# Substitutions in a minibinder against YbfQ

The target was YbfQ, an inactive transposase from Escherichia coli, and the sequence used may represent one domain of it. Its binding site was a largely hydrophobic helical surface bordered by loops and several charged side chains.

Target sequence: MELKKLMEHISITPDYRQAWKVVHKLSDILLLTICAVISGAEGWEDIEDFGETHLDFLKQYGDFENGIPVHDTIARVVSQGKIT

Starting minibinder, 65 residues in three helices: LKEYKRRFFAAYRKGDFHKARGIFREMLEAFLAMEEPSKEDNEAFREAMHAFLEHIAEYFNARNQ

Here is the predicted structure of the unmutated complex.
């Protein structure tokens, strides 16, 4: 049950992108971001690197069959409600 | 979780990202250890989590100057 409650709270966040157009769901990207940052990530590239290094762990809680999103995607998705 | 929320937002308002991150990590560990979190506990965690995500974006984007 370690991260299930975190994922439950992430998953109620609406994904403003259309599901048919995205490789990674909003909930999966937020899971990656939170886990990486609490583990010491200091930038968007660090989050991508964390995902690649901890892929097997992340797969337990999210859908990462297509690997880890690139850092530009992570930054855009996490920041999108704050741009403009 | 109310006390963690208070500490987290105090650090967040000061712009102290590293302290806020440390407090959120402690809060998450405490929340995940709760067998039956109250309605208030769930609300406090969600508020802090959303603010933490905003803080991450603000901090990392500011470093892109």
């Amino acid at each position: 049950m370690e991260l299930k409650k975190l994922m439950e709270h992430i998953s109620i966040t609406p994904d403003y992108r259309q599901a048919w157009k995205v490789v990674h769901k909003l909930s999966d990207i937020l899971l990656l971001t939170i886990c990486a940052v609490i583990s010491g990530a200091e930038g968007w590239e660090d989050i991508e690197d964390f995902g690649e290094t901890h892929l097997d762990f992340l797969k337990q809680y999210g859908d990462f069959e297509n690997g880890i999103p690139v850092h530009d995607t992570i930054a855009r998705v996490v920041s999108q409600g704050k741009i403009t | 979780l109310k006390e963690y929320k208070r500490r987290f937002f105090a650090a967040y308002r000061k712009g102290d990202f590293h302290k806020a991150r440390g407090i959120f990590r402690e809060m998450l560990e405490a929340f995940l250890a709760m067998e039956e979190p109250s309605k208030e506990d769930n609300e406090a965690f969600r508020e802090a989590m959303h603010a933490f995500l905003e803080h991450i974006a603000e901090y990392f984007n500011a470093r892109n100057q």

Structures and outcomes alike were computed, and nothing was measured at the bench. Each mutant was made from, and compared with, the best design so far, called the reference. All substitutions were in the binder.

Mutant 1. Arg46His and Met49Leu changed helix 3, where the arginine had hydrogen-bonded to target His9 and touched Ile12, and the methionine had lain against target His9, Ile10 and Ile34. The score was about the same, and the starting design remained the reference. Binder His46 found no steady partner, while Leu49 reached only target Ile34. These lost contacts carried no apparent cost.

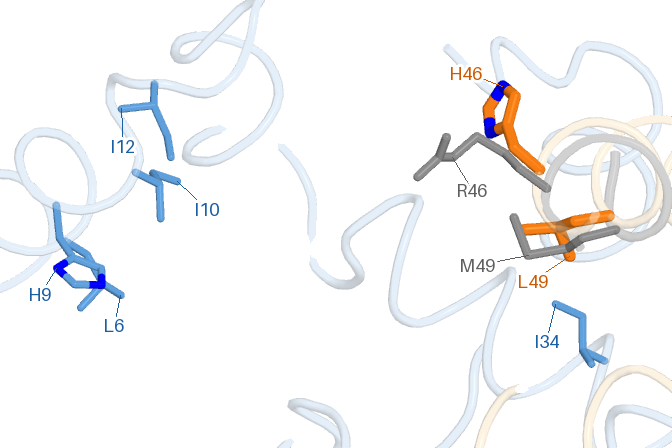
Met49Leu and Arg46His near target His9, Ile10, Ile12 and Ile34, with old side chains in gray, new ones in orange and target residues in blue. Each close-up shows one of several predicted models, with close polar atoms joined by dashes; some don't hold up in repeat predictions, and the text doesn't count them.

Mutant 2. Arg25Lys and Phe60Met were combined with Arg46His, opposite target His9 and Ile12. Binder Arg25 had touched target Ile38, and Phe60 had covered target Val37, Glu42, Gly43, Trp44 and Ile47. The mutant scored level with the reference and was not kept. The lysine and histidine retained their predecessors' partners, and the methionine exchanged target Val37 for Ala41, suggesting that all three were adequate replacements.

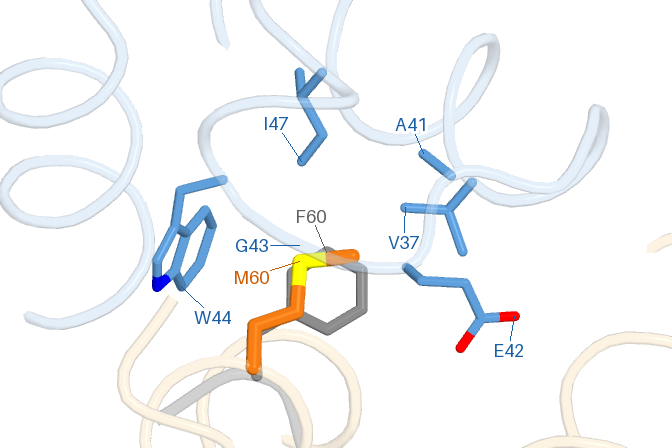
Phe60Met beside target Val37, Ala41, Trp44 and Ile47.

Mutant 3. Ile23Val, Asn42Arg and His50Glu were made together. The isoleucine had lacked steady target contact, the asparagine had rested on target His9, and the histidine had grazed target Thr13. With the score essentially unchanged, the reference stood. Binder Arg42 still met target His9, whereas Val23 and Glu50 had no steady partners. A new salt bridge from binder Glu58 to target Lys82 brought no net benefit.

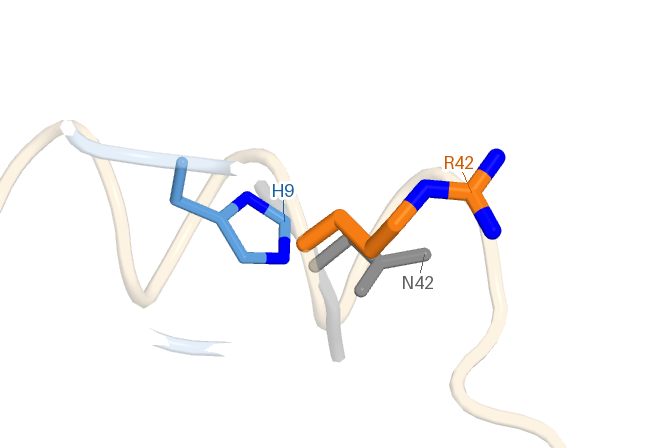
Asn42Arg beside target His9.

Mutant 4. His50Leu, at the position grazing target Thr13, joined Arg25Lys beside target Ile38 and Phe60Met at the patch around target Trp44. By the score this mutant was slightly superior, and it became the reference. Binder Leu50 still only brushed target Thr13, Lys25 kept target Ile38, and Met60 held its patch apart from target Val37. Binder Tyr59 gained a hydrogen bond to target Glu42, but it had also done so in mutant 2, so that bond alone did not explain the gain.

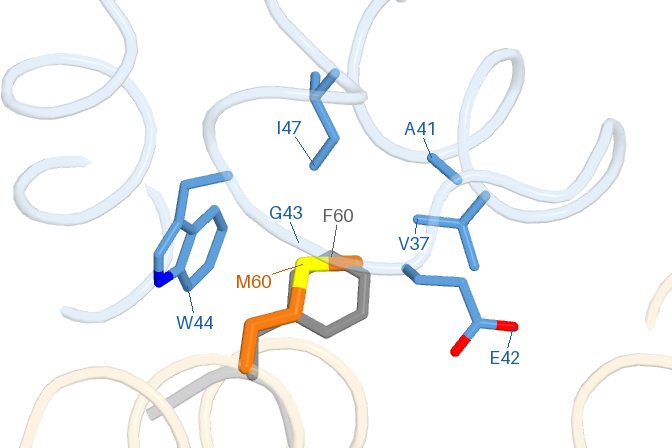
Phe60Met with target Glu42, Gly43, Trp44 and Ile47.

Mutant 5. Lys2Leu altered a helix 1 residue without steady target contact, and Ile56Thr a helix 3 residue lying against target Thr33, Val37 and Trp44. Neither superior nor inferior by the score, the pair was dropped. Binder Leu2 stayed off the interface and the smaller Thr56 touched only target Val37, so the isoleucine's wider reach appeared dispensable.

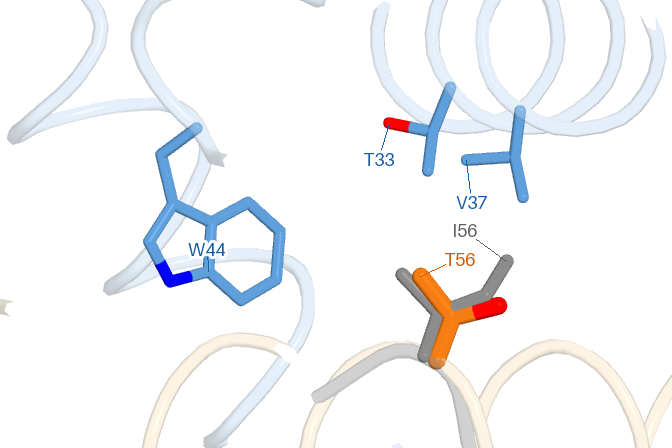
Ile56Thr near target Thr33, Val37 and Trp44.

Mutant 6. Arg46His was paired with Ala51Gly. The arginine had bonded to the backbone of target His9 and touched Ile12, while the alanine had no steady partner. The result was slightly superior by the score, and both substitutions were carried forward. Binder His46 hydrogen-bonded to target His9 and lay against both it and Ile12. A compact polar ring may have suited this spot, although the glycine's contribution was not separated and earlier His46 mutants had shown no gain.

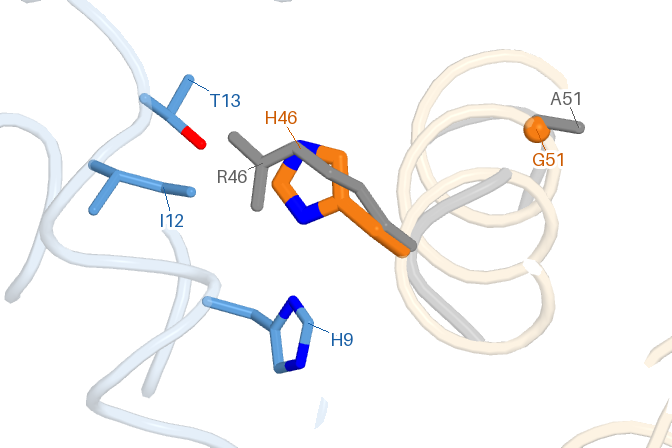
Arg46His and Ala51Gly with target His9, Ile12 and Thr13.

Mutant 7. Tyr12Lys, off the interface in helix 1, accompanied Met49Leu and Ile56Thr. The methionine had touched target His9, Ile10 and Ile34, and the isoleucine target Thr33, Val37 and Trp44. This combination proved superior by the score and became the reference. Binder Lys12 made no steady contact, Leu49 kept only target Ile34, and Thr56 only target Val37, while binder Phe52 shifted from target Ile38 to Ile34. The contacts did not explain the gain, and both interface substitutions had appeared in neutral mutants before.

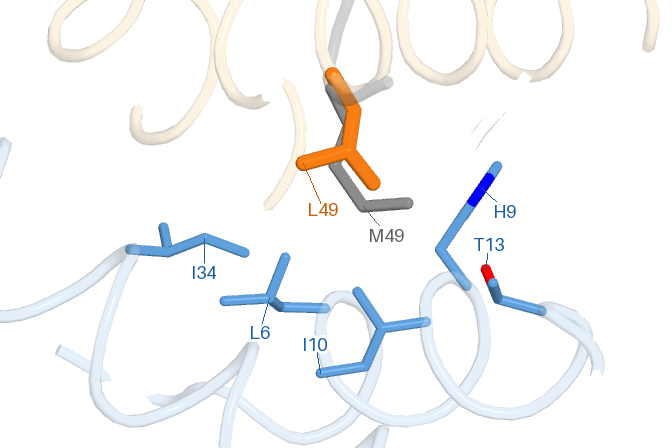
Met49Leu among target Leu6, His9, Ile10 and Ile34.

Mutant 8. Asn42Arg was tested alone, at a helix 3 position that now barely reached target His9. The mutant was superior by the score and replaced the reference. The arginine itself also only grazed that histidine, but binder His46 gained a hydrogen bond to the backbone of target Thr84, and binder Leu32 and Pro37 met target Leu6 and Lys5, respectively. The benefit was probably indirect and dependent on the surrounding sequence, since mutant 3 had carried the same substitution without gain.

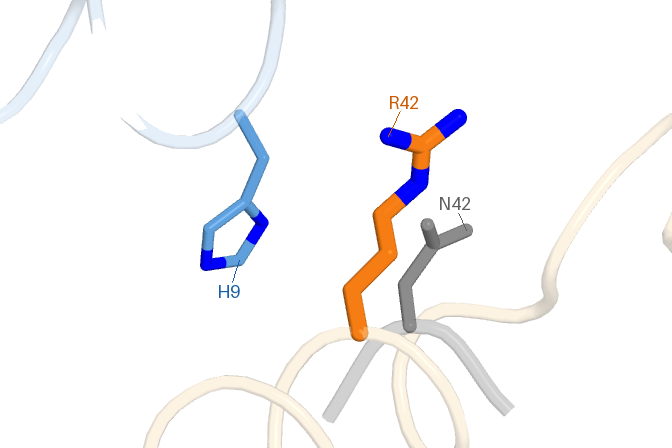
Asn42Arg and target His9.

Mutant 9. Ala20Gly and Glu29Phe in helix 2 came with Leu49Met. The alanine had no steady partner, the glutamate had brushed target Met1, and the leucine had touched target Ile34. By the score the mutant was far inferior, and it was discarded. Binder Phe29 settled on target Met1 and Met49 added target His9, but binder Phe31 and Pro37 lost target Lys5. The glycine may have weakened helix 2, or the new ring may have disturbed its seating.

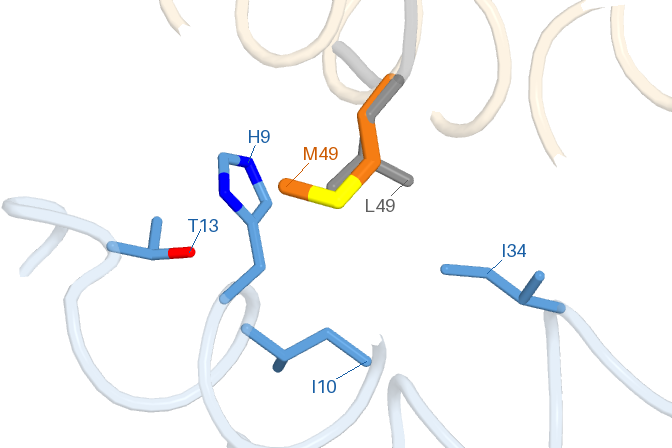
Leu49Met near target His9, Ile10 and Ile34.

Mutant 10. Phe17Leu replaced a helix 2 ring in marginal contact with target Val37. It was inferior by the score and was not retained. The leucine had no steady partner, and binder Arg21 lost its hydrogen bond to the backbone of target Val37, its contact with Gly40 and its salt bridge to Glu42. The phenylalanine, one helical turn away, probably helped hold that arginine in place.

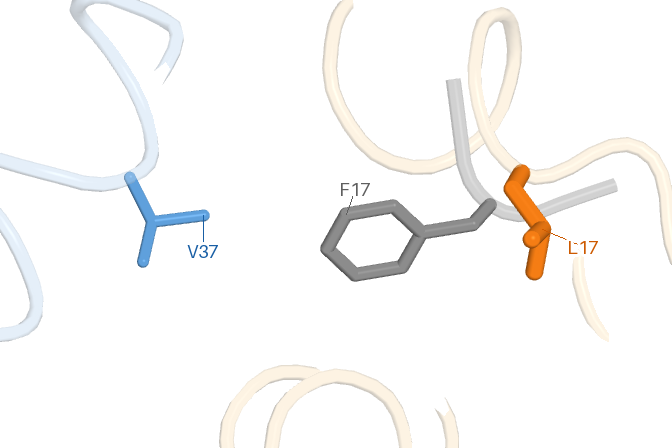
Phe17Leu beside target Val37.

Mutant 11. Glu26Ser, at a position without steady target contact, was paired with Leu49Met, opposite target Ile34. The score hardly moved, and the reference was unchanged. Binder Ser26 remained off the interface, while Met49 spread over target His9, Ile10 and Ile34. Either hydrophobic side chain thus seemed acceptable at position 49, and extra contacts were no guarantee of improvement.

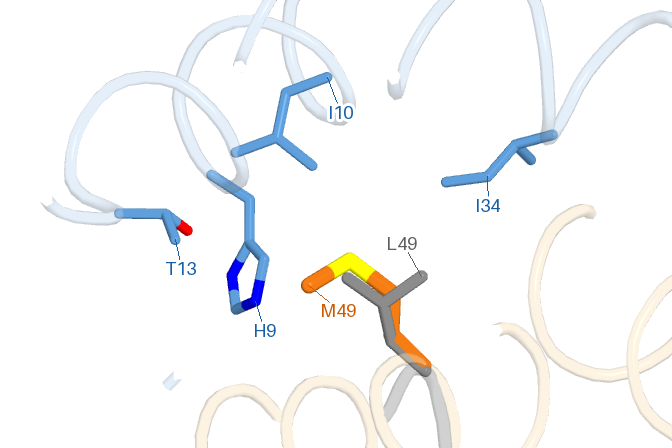
Leu49Met with target His9, Ile10, Thr13 and Ile34.

Mutant 12. Leu49Met and Leu50His restored two starting residues. The first leucine had touched target Ile34, and the second by now lay against target Ile83 and Thr84. The pair was far inferior by the score and was rejected. Binder Met49 kept target Ile34, but His50 had no steady partner. Because methionine had been tolerated in mutant 11, the likelier cause was the loss of a hydrophobic side chain against the target's C-terminal loop.

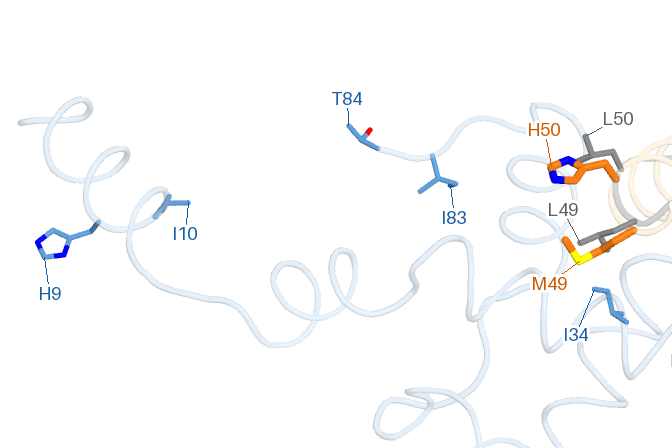
Leu49Met and Leu50His near target Ile34, Ile83 and Thr84.

Mutant 13. Ile23Val, Glu29Phe and Leu49Arg changed, in order, a residue off the interface, one grazing target Met1 and one touching target Ile34. The mutant came out inferior by the score and was set aside. Binder Phe29 met target Met1 and Arg49 lay along target Ile10 and Ile34, while binder His46 lost its hydrogen bond to target His9. A charge between two isoleucines was plausibly unfavorable, though the other substitutions may have contributed.

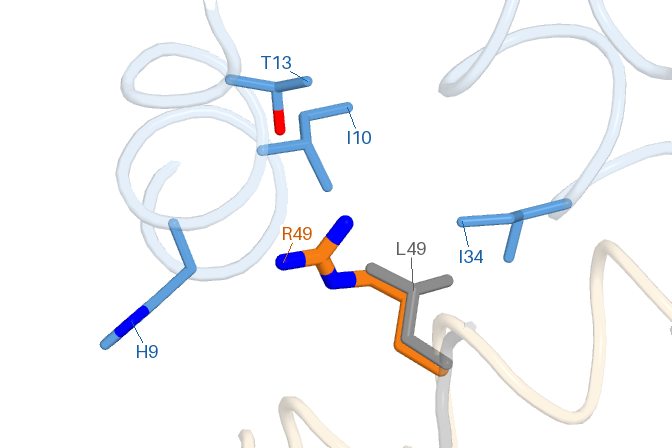
Leu49Arg among target His9, Ile10 and Ile34.

Mutant 14. Lys25Arg and Phe31Leu altered helix 2, where the lysine had touched target Ile38 and the phenylalanine target Lys5 and His9. Far inferior by the score, this mutant was not kept. Binder Arg25 retained its partner, but Leu31 reached only target His9, and neighboring contacts with target Met1, Lys5 and Leu6 were lost. Removing the ring may have loosened this end of the interface, although neither substitution was tested alone.

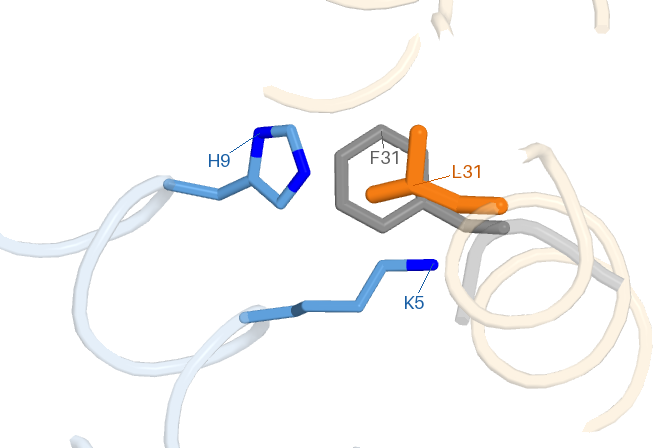
Phe31Leu beside target Lys5 and His9.

Mutant 15. Glu29Phe, at the position brushing target Met1, was combined with Met34Asp and Ala57Leu. The methionine's backbone had hydrogen-bonded to target Lys5, and the alanine had sat against target Trp44 and Ser79. The score placed the mutant as far inferior, so the reference stood. Binder Asp34 kept the backbone bond, Phe29 grazed target Ile38, and Leu57 added target Val78 and Lys82. Helix 2 lost contacts near the target's N-terminus, perhaps because added bulk shifted the binder, but no single substitution could be blamed.

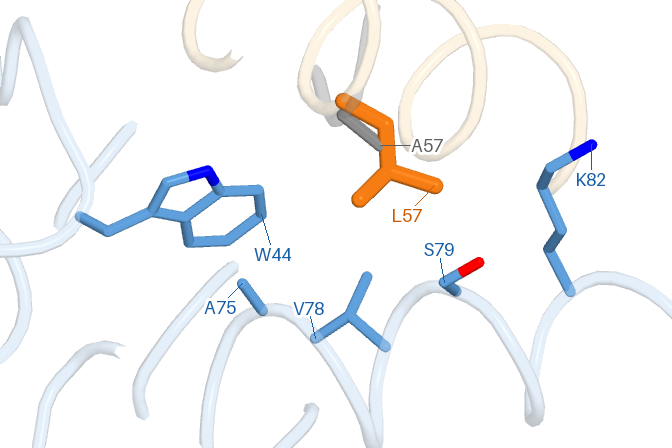
Ala57Leu with target Trp44, Val78, Ser79 and Lys82.

Mutant 16. His46Thr was made with Asn64Leu. The histidine had rested on target His9 and hydrogen-bonded both to it and to the backbone of target Thr84, while the asparagine had skimmed target Trp44. This pair was inferior by the score and was dropped. Binder Thr46 kept only the hydrogen bond to target His9, and Leu64 remained marginal. Threonine was probably too short to bridge the two parts of the target.

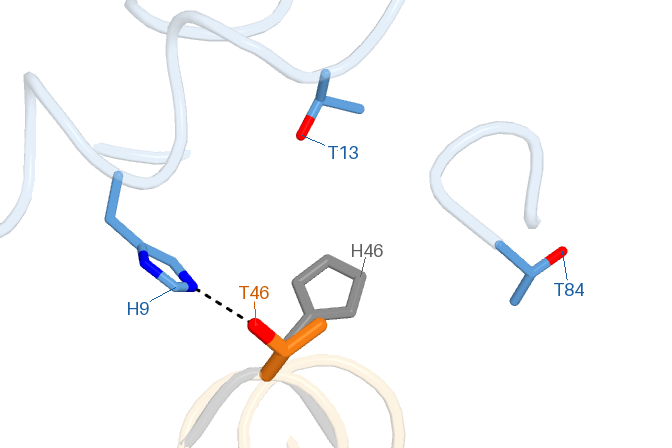
His46Thr near target His9, Thr13 and Thr84.

Mutant 17. Arg42Leu, His46Ser and Arg63Lys all lay in helix 3. The old residues had, respectively, grazed target His9, bridged target His9 and Thr84, and bonded to the backbone of target Glu42. By the score the mutant was inferior, leaving the reference in place. Binder Leu42 stayed marginal, Lys63 added a salt bridge to target Glu42, and Ser46 bonded only to target His9. Binder Leu50 also lost target Ile83 and Thr84, so disengagement from that loop was a possible cause.

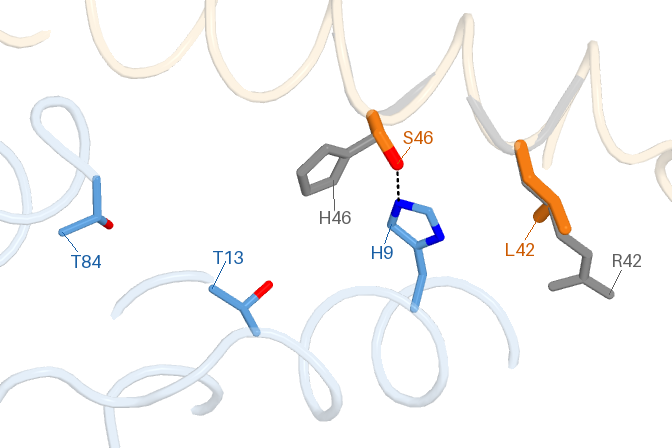
His46Ser and Arg42Leu with target His9, Thr13 and Thr84.

Mutant 18. Phe31Trp, Phe52Ile and Asn61Met spanned the interface. The first ring had touched target Lys5 and His9, the second target Ile34 and Val37, and the asparagine had hydrogen-bonded to target Trp44 and Ser79. The mutant roughly matched the reference by the score and was not adopted. Binder Trp31 kept target His9, while Ile52 and Met61 made only glancing contacts. New packing of binder Phe24 and Leu53 against target Ile34 may have offset the losses.

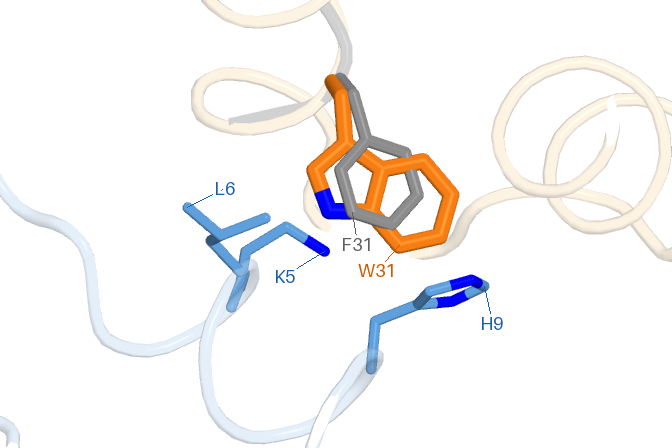
Phe31Trp beside target Lys5, Leu6 and His9.

The best design overall was mutant 8, which was far superior to the start by the score and had a confidently predicted interface. It carried Tyr12Lys, Arg25Lys, Asn42Arg, Arg46His, Met49Leu, His50Leu, Ala51Gly, Ile56Thr and Phe60Met.

Final sequence: LKEYKRRFFAAKRKGDFHKARGIFKEMLEAFLAMEEPSKEDREAFHEALLGFLEHTAEYMNARNQ

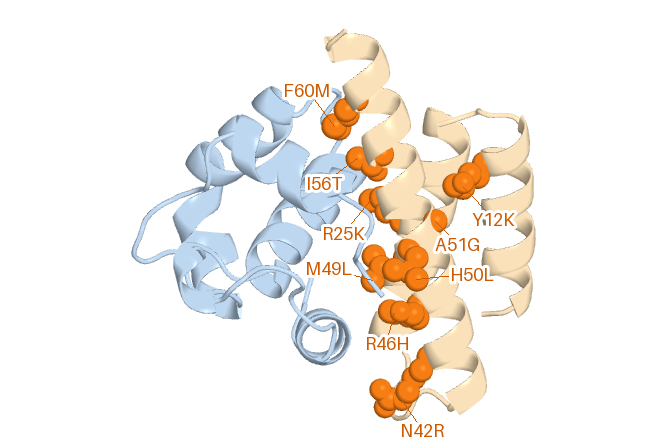
The final complex, with the target in pale blue, the binder in pale orange and side chains that differ from the start as orange spheres.

The predictions favored a mostly hydrophobic face on binder helices 2 and 3. Binder Leu28, Phe31, Leu32 and Phe45 covered the region of target Lys5, Leu6 and His9, with an aromatic ring apparently preferred at position 31. Binder positions 49, 52 and 56 met target Ile34 and Val37, with leucine or methionine acceptable at 49 and threonine sufficient at 56. Binder Leu50 and Leu53 lay against target Ile83, while a small Ala57 and methionine or phenylalanine at 60 fitted around target Trp44.

Around that face, the predictions favored well-placed polar side chains. Binder Arg21, apparently supported by Phe17, engaged the target backbone and Glu42, which binder Tyr59 and Arg63 also reached. Binder His46 linked target His9 to Thr84, and arginine at binder position 42 helped despite little direct contact. The hydrogen bonds of binder Asn61 seemed more replaceable.

The clearest single substitution to avoid was Phe17Leu. On the weaker evidence of combined substitutions, the predictions also disfavored leucine at binder position 31, a short side chain at 46, arginine at 49, a return to histidine at 50 and added bulk at 29 or 57.